# Shaping a minibinder against PCC1

The target is EKC/KEOPS complex subunit PCC1 from Ogataea: MVFSHRLSYRIPFCSAKQARIAQGSLQPDPTLKPSELQAVYTVDDNVLTITFDGVSERVIRVAANNTIENLKTVIECLEEFEIKSC

The starting design is a 63-residue minibinder: MSERFLRIMLRVLRERVRSPERRARIRRRVAEAGEISFEGFSEAEIEEMVEDYMDLMIKLDEQ

Predicted complex (target, then binder):
């Protein structure tokens, strides 16, 4: 399958620990359809990189929206528990 | 950083972040992290995705 769409986000957390916590919280949803979408989550220092490859804009947009919402929740948790803020 | 991404980022920051210091901090942080990339999307889709990204970056700065 050749994917025609790609989106890559780069999210600079305050620390490598925060980036790894975020990565762990985003691990693949069991309902992912690998023939339609592939998502890769990597951490380098304090930067979480999220790359989506998908068959259409719609498939990527749904995945990206879900991921952004999950990340907002993670950020709120990091603030609430005072796990290293900027 | 592409001119399109920069233009959208500056607009969102101007609309949603009042403090010049916060705007500068967010801009610097995004620049250091690297540009997001989008392949195969229309202009309108790119604007929406960059806006969503910037909302996240603004929230991260509120941390």
């Amino acid at each position: 399958m050749v994917f025609s769409h790609r989106l890559s986000y780069r999210i600079p957390f305050c620390s490598a620990k925060q980036a790894r916590i975020a990565q762990g919280s985003l691990q693949p949803d069991p309902t992912l359809k690998p023939s339609e979408l592939q998502a890769v989550y990597t951490v380098d220092d304090n930067v979480l990189t999220i790359t989506f490859d998908g068959v259409s804009e719609r498939v990527i947009r749904v995945a990206a929206n879900n991921t952004i919402e999950n990340l907002k929740t993670v950020i709120e948790c990091l603030e609430e528990f005072e796990i290293k803020s900027c | 950083m592409s001119e399109r991404f920069l233009r959208i980022m500056l607009r969102v920051l101007r609309e949603r972040v009042r403090s010049p210091e916060r705007r500068a901090r967010i801009r610097r942080r995004v620049a250091e992290a690297g540009e997001i990339s989008f392949e195969g999307f229309s202009e309108a889709e790119i604007e929406e995705m960059v806006e969503d990204y910037m909302d996240l970056m603004i929230k991260l700065d509120e941390q």

The binder's strand pairs with a target strand running from Ser4 to Pro12. Its third helix lies across that strand and the target's helical surface from Glu57 to Glu79. All structures and binding effects here come from computation, not experiment. Each mutant is compared with the baseline, the best design so far.

## 1. p.Phe41Leu

Problem: What happens when leucine replaces the binder's loop residue Phe41?

Solution: The mutation is computed to be favorable and joins the baseline. Leu41 keeps the phenylalanine's contacts with target His5, Leu7 and Glu57 but gives up Arg6 and Ile60. Binder Met49 now reaches Ile60, and Glu45 packs against target Arg61, so the smaller side chain may let the third helix settle.

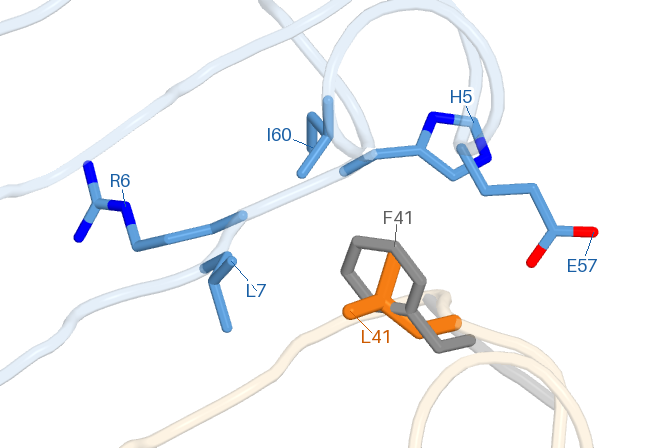
The p.Phe41Leu site with target His5, Leu7, Glu57 and Ile60, showing the old side chain in gray, the new in orange and target residues in blue. The close-ups each come from a single predicted structure, whose polar contacts are dashed; the text counts only contacts that most of the models share.

## 2. p.Leu60Lys

Problem: How does lysine fare at position 60, late in the binder's third helix?

Solution: This mutant scores far below the baseline. Leu60 rests against target Phe13 and Ile75. Lysine trades Phe13 for Ile11 and hydrogen-bonds to the Pro12 backbone, while binder Arg29 loses its hold on that proline. A charge probably suits this oily patch poorly and may displace the arginine.

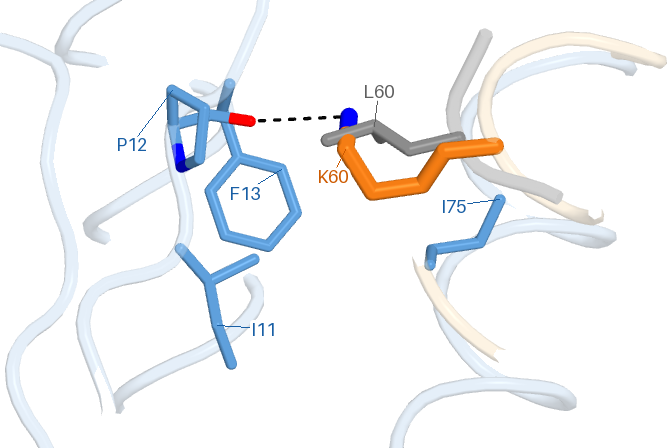
The p.Leu60Lys site with target Ile11, Pro12, Phe13 and Ile75.

## 3. p.Gly40Ala

Problem: What does adding a methyl group to the binder's loop residue Gly40 do?

Solution: It is computed to be unfavorable. Glycine only grazes target Ser4, His5 and Glu57, whereas alanine packs against His5. That gain does not explain the result; the loop may need glycine's backbone freedom.

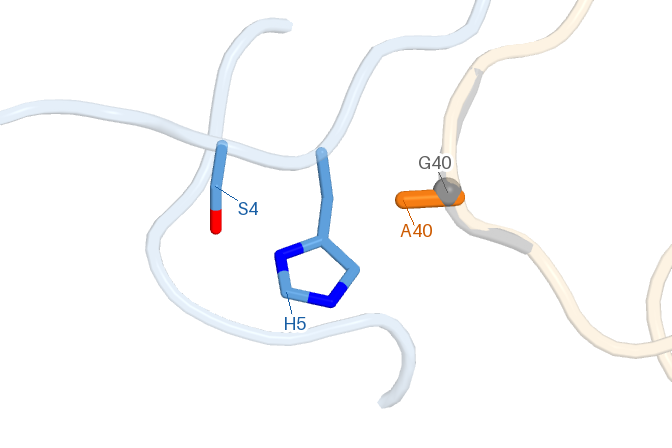
The p.Gly40Ala site with target Ser4 and His5.

## 4. p.Ser37Ile

Problem: Does it matter if Ser37, in the binder's strand, becomes isoleucine?

Solution: The mutant scores about level with the baseline and is not kept. Both residues pair with target Ser8 through the backbone, and isoleucine's added packing on Ser8 brings no evident benefit.

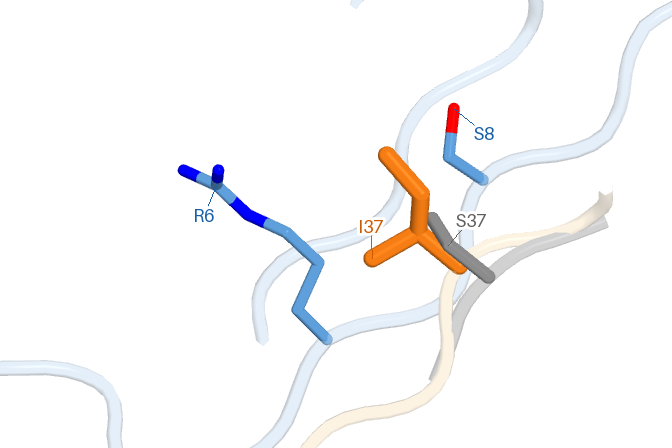
The p.Ser37Ile site with target Arg6 and Ser8.

## 5. p.Ile36Leu

Problem: What if Ile36 in the binder's strand becomes its isomer, leucine?

Solution: The change is computed to be roughly neutral, so Ile36 stays. Either hydrophobic side chain lies against target Tyr9. A new hydrogen bond from the backbone of binder Met49 to Tyr9 makes no clear difference.

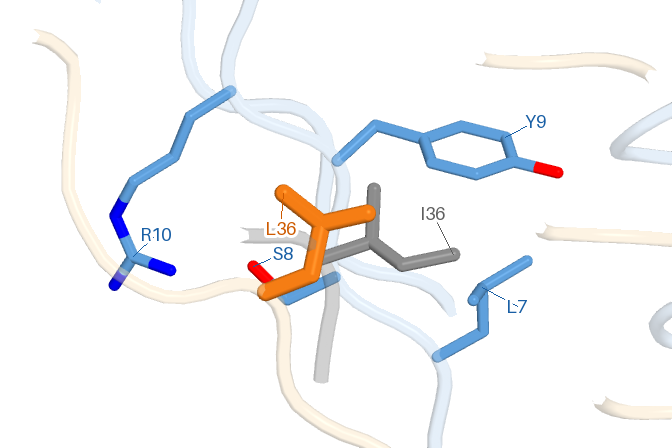
The p.Ile36Leu site with target Leu7, Ser8, Tyr9 and Arg10.

## 6. p.Arg29Ser

Problem: How does serine do in place of Arg29 in the binder's second helix?

Solution: It is computed to be strongly unfavorable. Arginine packs against target Pro12 and hydrogen-bonds to its backbone. Serine hardly meets the proline and is presumably too short for either job.

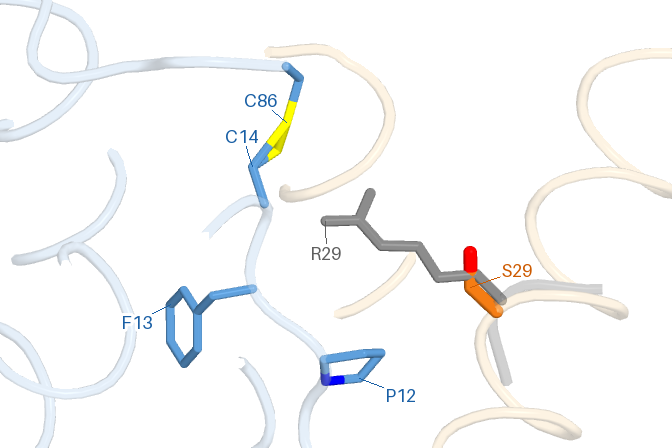
The p.Arg29Ser site with target Pro12, Phe13 and Cys14.

## 7. p.Tyr53His

Problem: What follows when Tyr53 in the binder's third helix becomes histidine?

Solution: The mutant scores below the baseline. Tyrosine packs against target Tyr9 and hydrogen-bonds to the Arg10 backbone. The smaller ring only brushes Tyr9, Arg10 and Ile11, a loss that apparently outweighs binder Lys59's new contact with target Ile75.

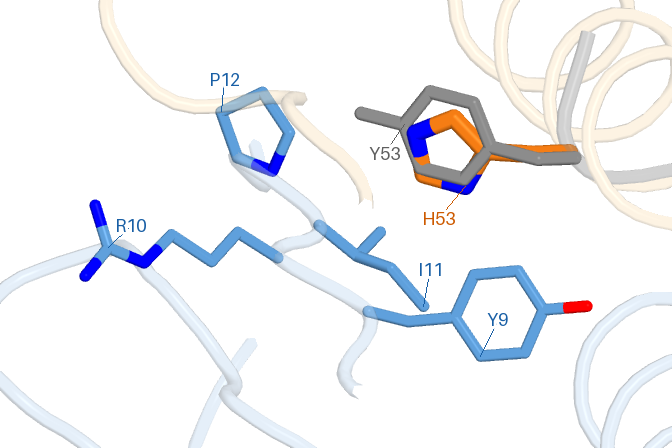
The p.Tyr53His site with target Tyr9, Arg10 and Ile11.

## 8. p.Tyr53Asn

Problem: And with asparagine at the same binder position?

Solution: The outcome is computed to be highly unfavorable. Asn53 still touches target Tyr9 but lacks the bond to Arg10, and binder Leu56 loses target Ile75. A short amide probably cannot fill the ring's space or match its reach.

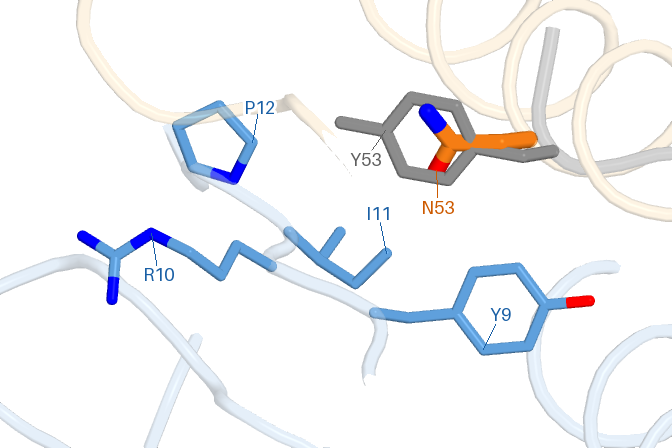
The p.Tyr53Asn site with target Tyr9, Arg10 and Ile11.

## 9. p.Leu56Ile

Problem: What is the effect of isoleucine at Leu56, also in the binder's third helix?

Solution: This mutant scores above the baseline and replaces it. Isoleucine keeps leucine's hydrophobic partners, target Ile11, Ile68, Leu71 and Ile75, and lets go of Lys72. Binder Asp52 gains contact with Ile68, and Lys59 with Ile75, suggesting that the new branching seats the helix more snugly.

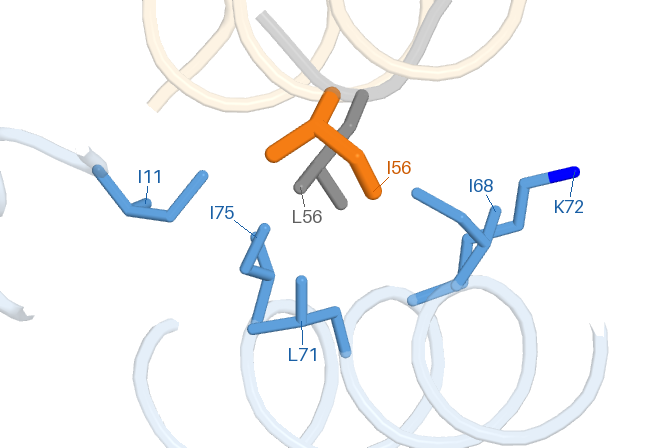
The p.Leu56Ile site with target Ile11, Ile68, Leu71, Lys72 and Ile75.

## 10. p.Tyr53Trp

Problem: How does the larger ring of tryptophan compare with binder Tyr53?

Solution: The swap is computed to be unfavorable. Trp53 keeps the contact with target Tyr9 and the bond to the Arg10 backbone, but loses the packing tyrosine now makes with Arg10 and Ile11. Although binder Leu41 gains contact with target Leu7, ring shape seems to matter more.

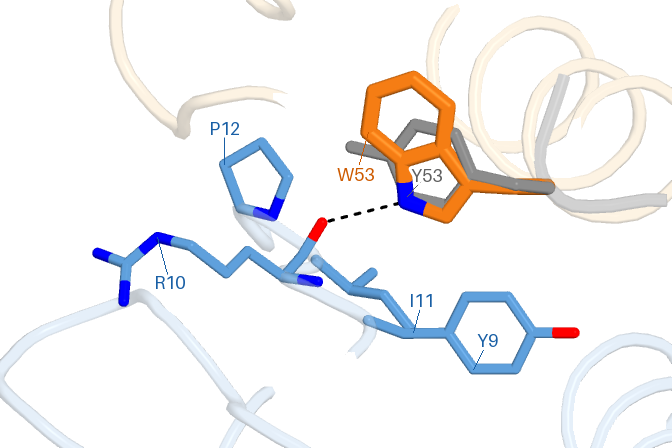
The p.Tyr53Trp site with target Tyr9, Arg10 and Ile11.

## 11. p.Arg29Glu

Problem: What happens when glutamate reverses the charge of binder Arg29?

Solution: The mutant scores far below the baseline. Like serine, glutamate scarcely reaches target Pro12, and it cannot donate a hydrogen bond to a backbone carbonyl. Both results point to arginine's length and donor groups.

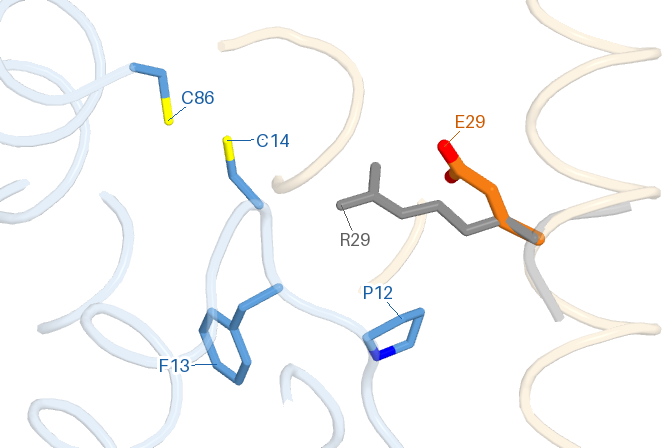
The p.Arg29Glu site with target Pro12, Phe13 and Cys14.

## 12. p.Ala33Leu

Problem: What does leucine do at Ala33, in the loop before the binder's strand?

Solution: It scores below the baseline. Both residues touch target Pro12, but alanine's backbone hydrogen bond to target Arg10 disappears. The extra bulk may nudge the loop out of position.

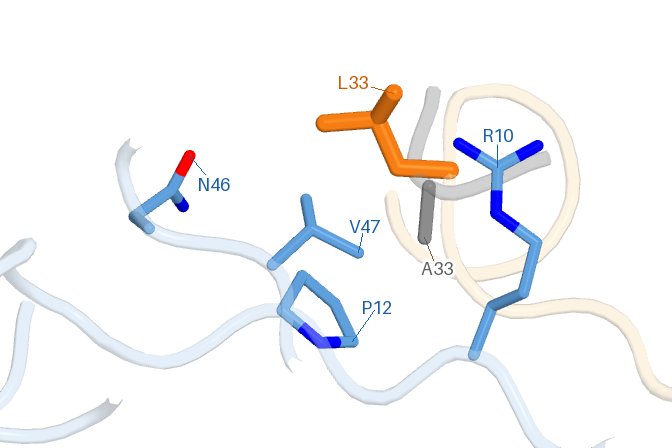
The p.Ala33Leu site with target Arg10 and Pro12.

## 13. p.Gly34Tyr

Problem: How does tyrosine fare at the neighboring binder residue, Gly34?

Solution: This mutation is computed to be unfavorable. Glycine skims target Arg10, while tyrosine finds no lasting partner, and distant binder Gln63 loses target Ile75. The contacts explain little, though the loop may depend on glycine's flexibility.

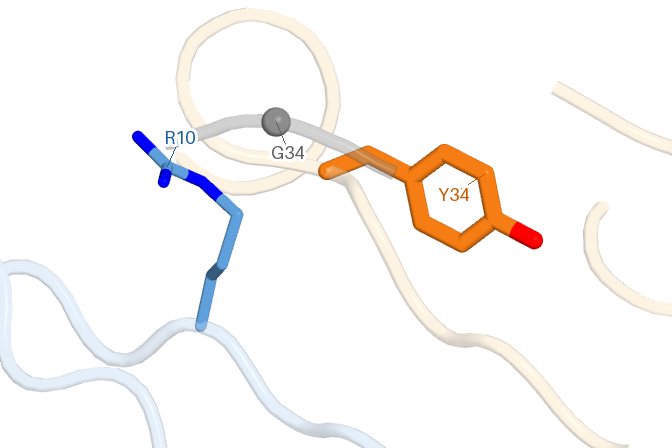
The p.Gly34Tyr site with target Arg10.

## 14. p.Ile36Val

Problem: What comes of shortening Ile36 in the binder's strand to valine?

Solution: The result is computed to be favorable, and Val36 enters the baseline. Valine still packs against target Tyr9. Binder Glu35 now pairs backbones with target Arg10 and packs against it, while Ala33 gives up its bond to that residue. The smaller side chain plausibly lets the strand pairing extend.

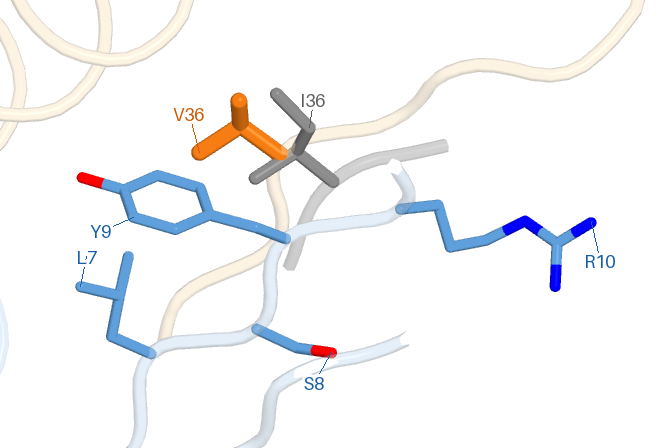
The p.Ile36Val site with target Leu7, Ser8, Tyr9 and Arg10.

## 15. p.Phe38Leu

Problem: What if leucine replaces Phe38 in the binder's strand?

Solution: The mutant scores far below the baseline. Phenylalanine only lightly touches target Arg6 and Leu7, whereas leucine packs against Leu7, and binder Ala33 regains its bond to target Arg10. These gains cannot explain the drop; the ring may support the binder's own core.

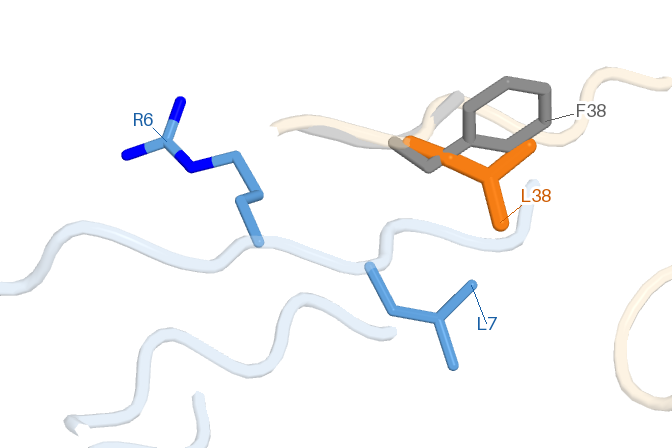
The p.Phe38Leu site with target Arg6 and Leu7.

## 16. p.Tyr53Gln

Problem: How does glutamine compare with tyrosine at binder position 53?

Solution: It is computed to be strongly unfavorable. The binder shifts on the target, and Gln53 hydrogen-bonds to target Tyr9 and touches Ile68, abandoning tyrosine's contacts with Arg10 and Ile11. Binder Val36 and Phe38 gain target Leu7, but Arg29 and Ala33 lose Pro12, and Glu32 approaches the like-charged target Glu79. Tyrosine thus appears to help hold the binder in place.

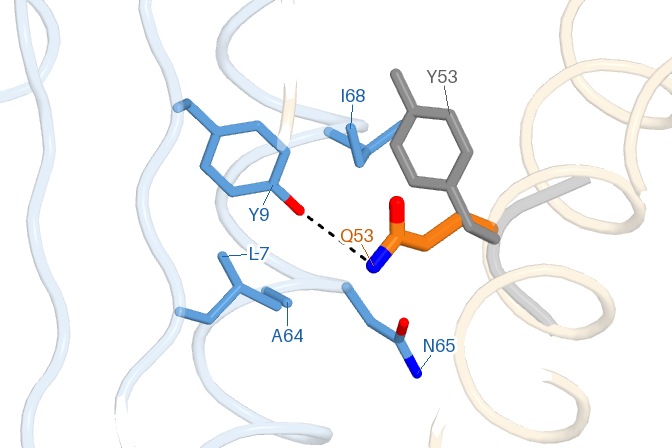
The p.Tyr53Gln site with target Leu7, Tyr9 and Ile68, the old binder overlaid on the new pose.

## The resulting design

The best design carries p.Phe41Leu, p.Leu56Ile and p.Ile36Val. It scores far above the start, with a confidently predicted interface.

Its sequence is: MSERFLRIMLRVLRERVRSPERRARIRRRVAEAGEVSFEGLSEAEIEEMVEDYMDIMIKLDEQ

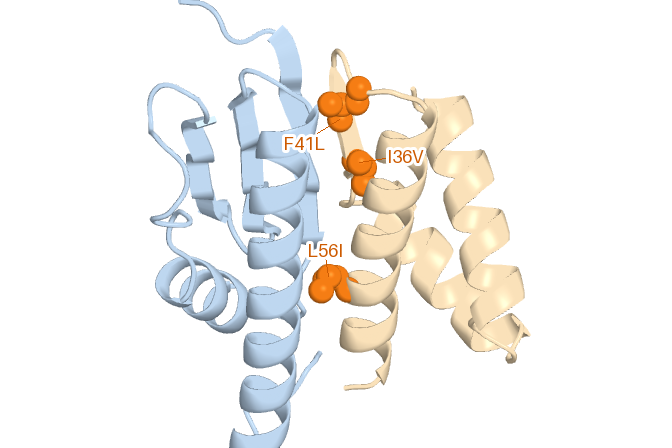
The whole final complex, with the target pale blue, the binder pale orange and the changed side chains as orange spheres.

## What this target wants

The predictions favor a binder strand whose backbone at Glu35, Ser37 and Glu39 pairs with target Arg10, Ser8 and Arg6, with a compact Val36 against target Tyr9 and Leu41 beside target His5. They favor hydrophobic side chains along the third helix: Ile56 among target Ile11, Ile68, Leu71 and Ile75, and Leu60 against target Phe13 and Ile75.

Binder Arg29 and Tyr53 combine packing with hydrogen bonds to the target backbone, at Pro12 and Arg10 respectively, and outperform every replacement tried. Salt bridges from binder Glu45 and Glu48 to target Arg61, and from binder Lys59 to target Glu76, are also modelled, though untested by mutation.

The predictions argue against lysine at binder position 60, added bulk at Ala33, Gly34 or Gly40, and swapping Phe38 for leucine, even when such changes add contacts.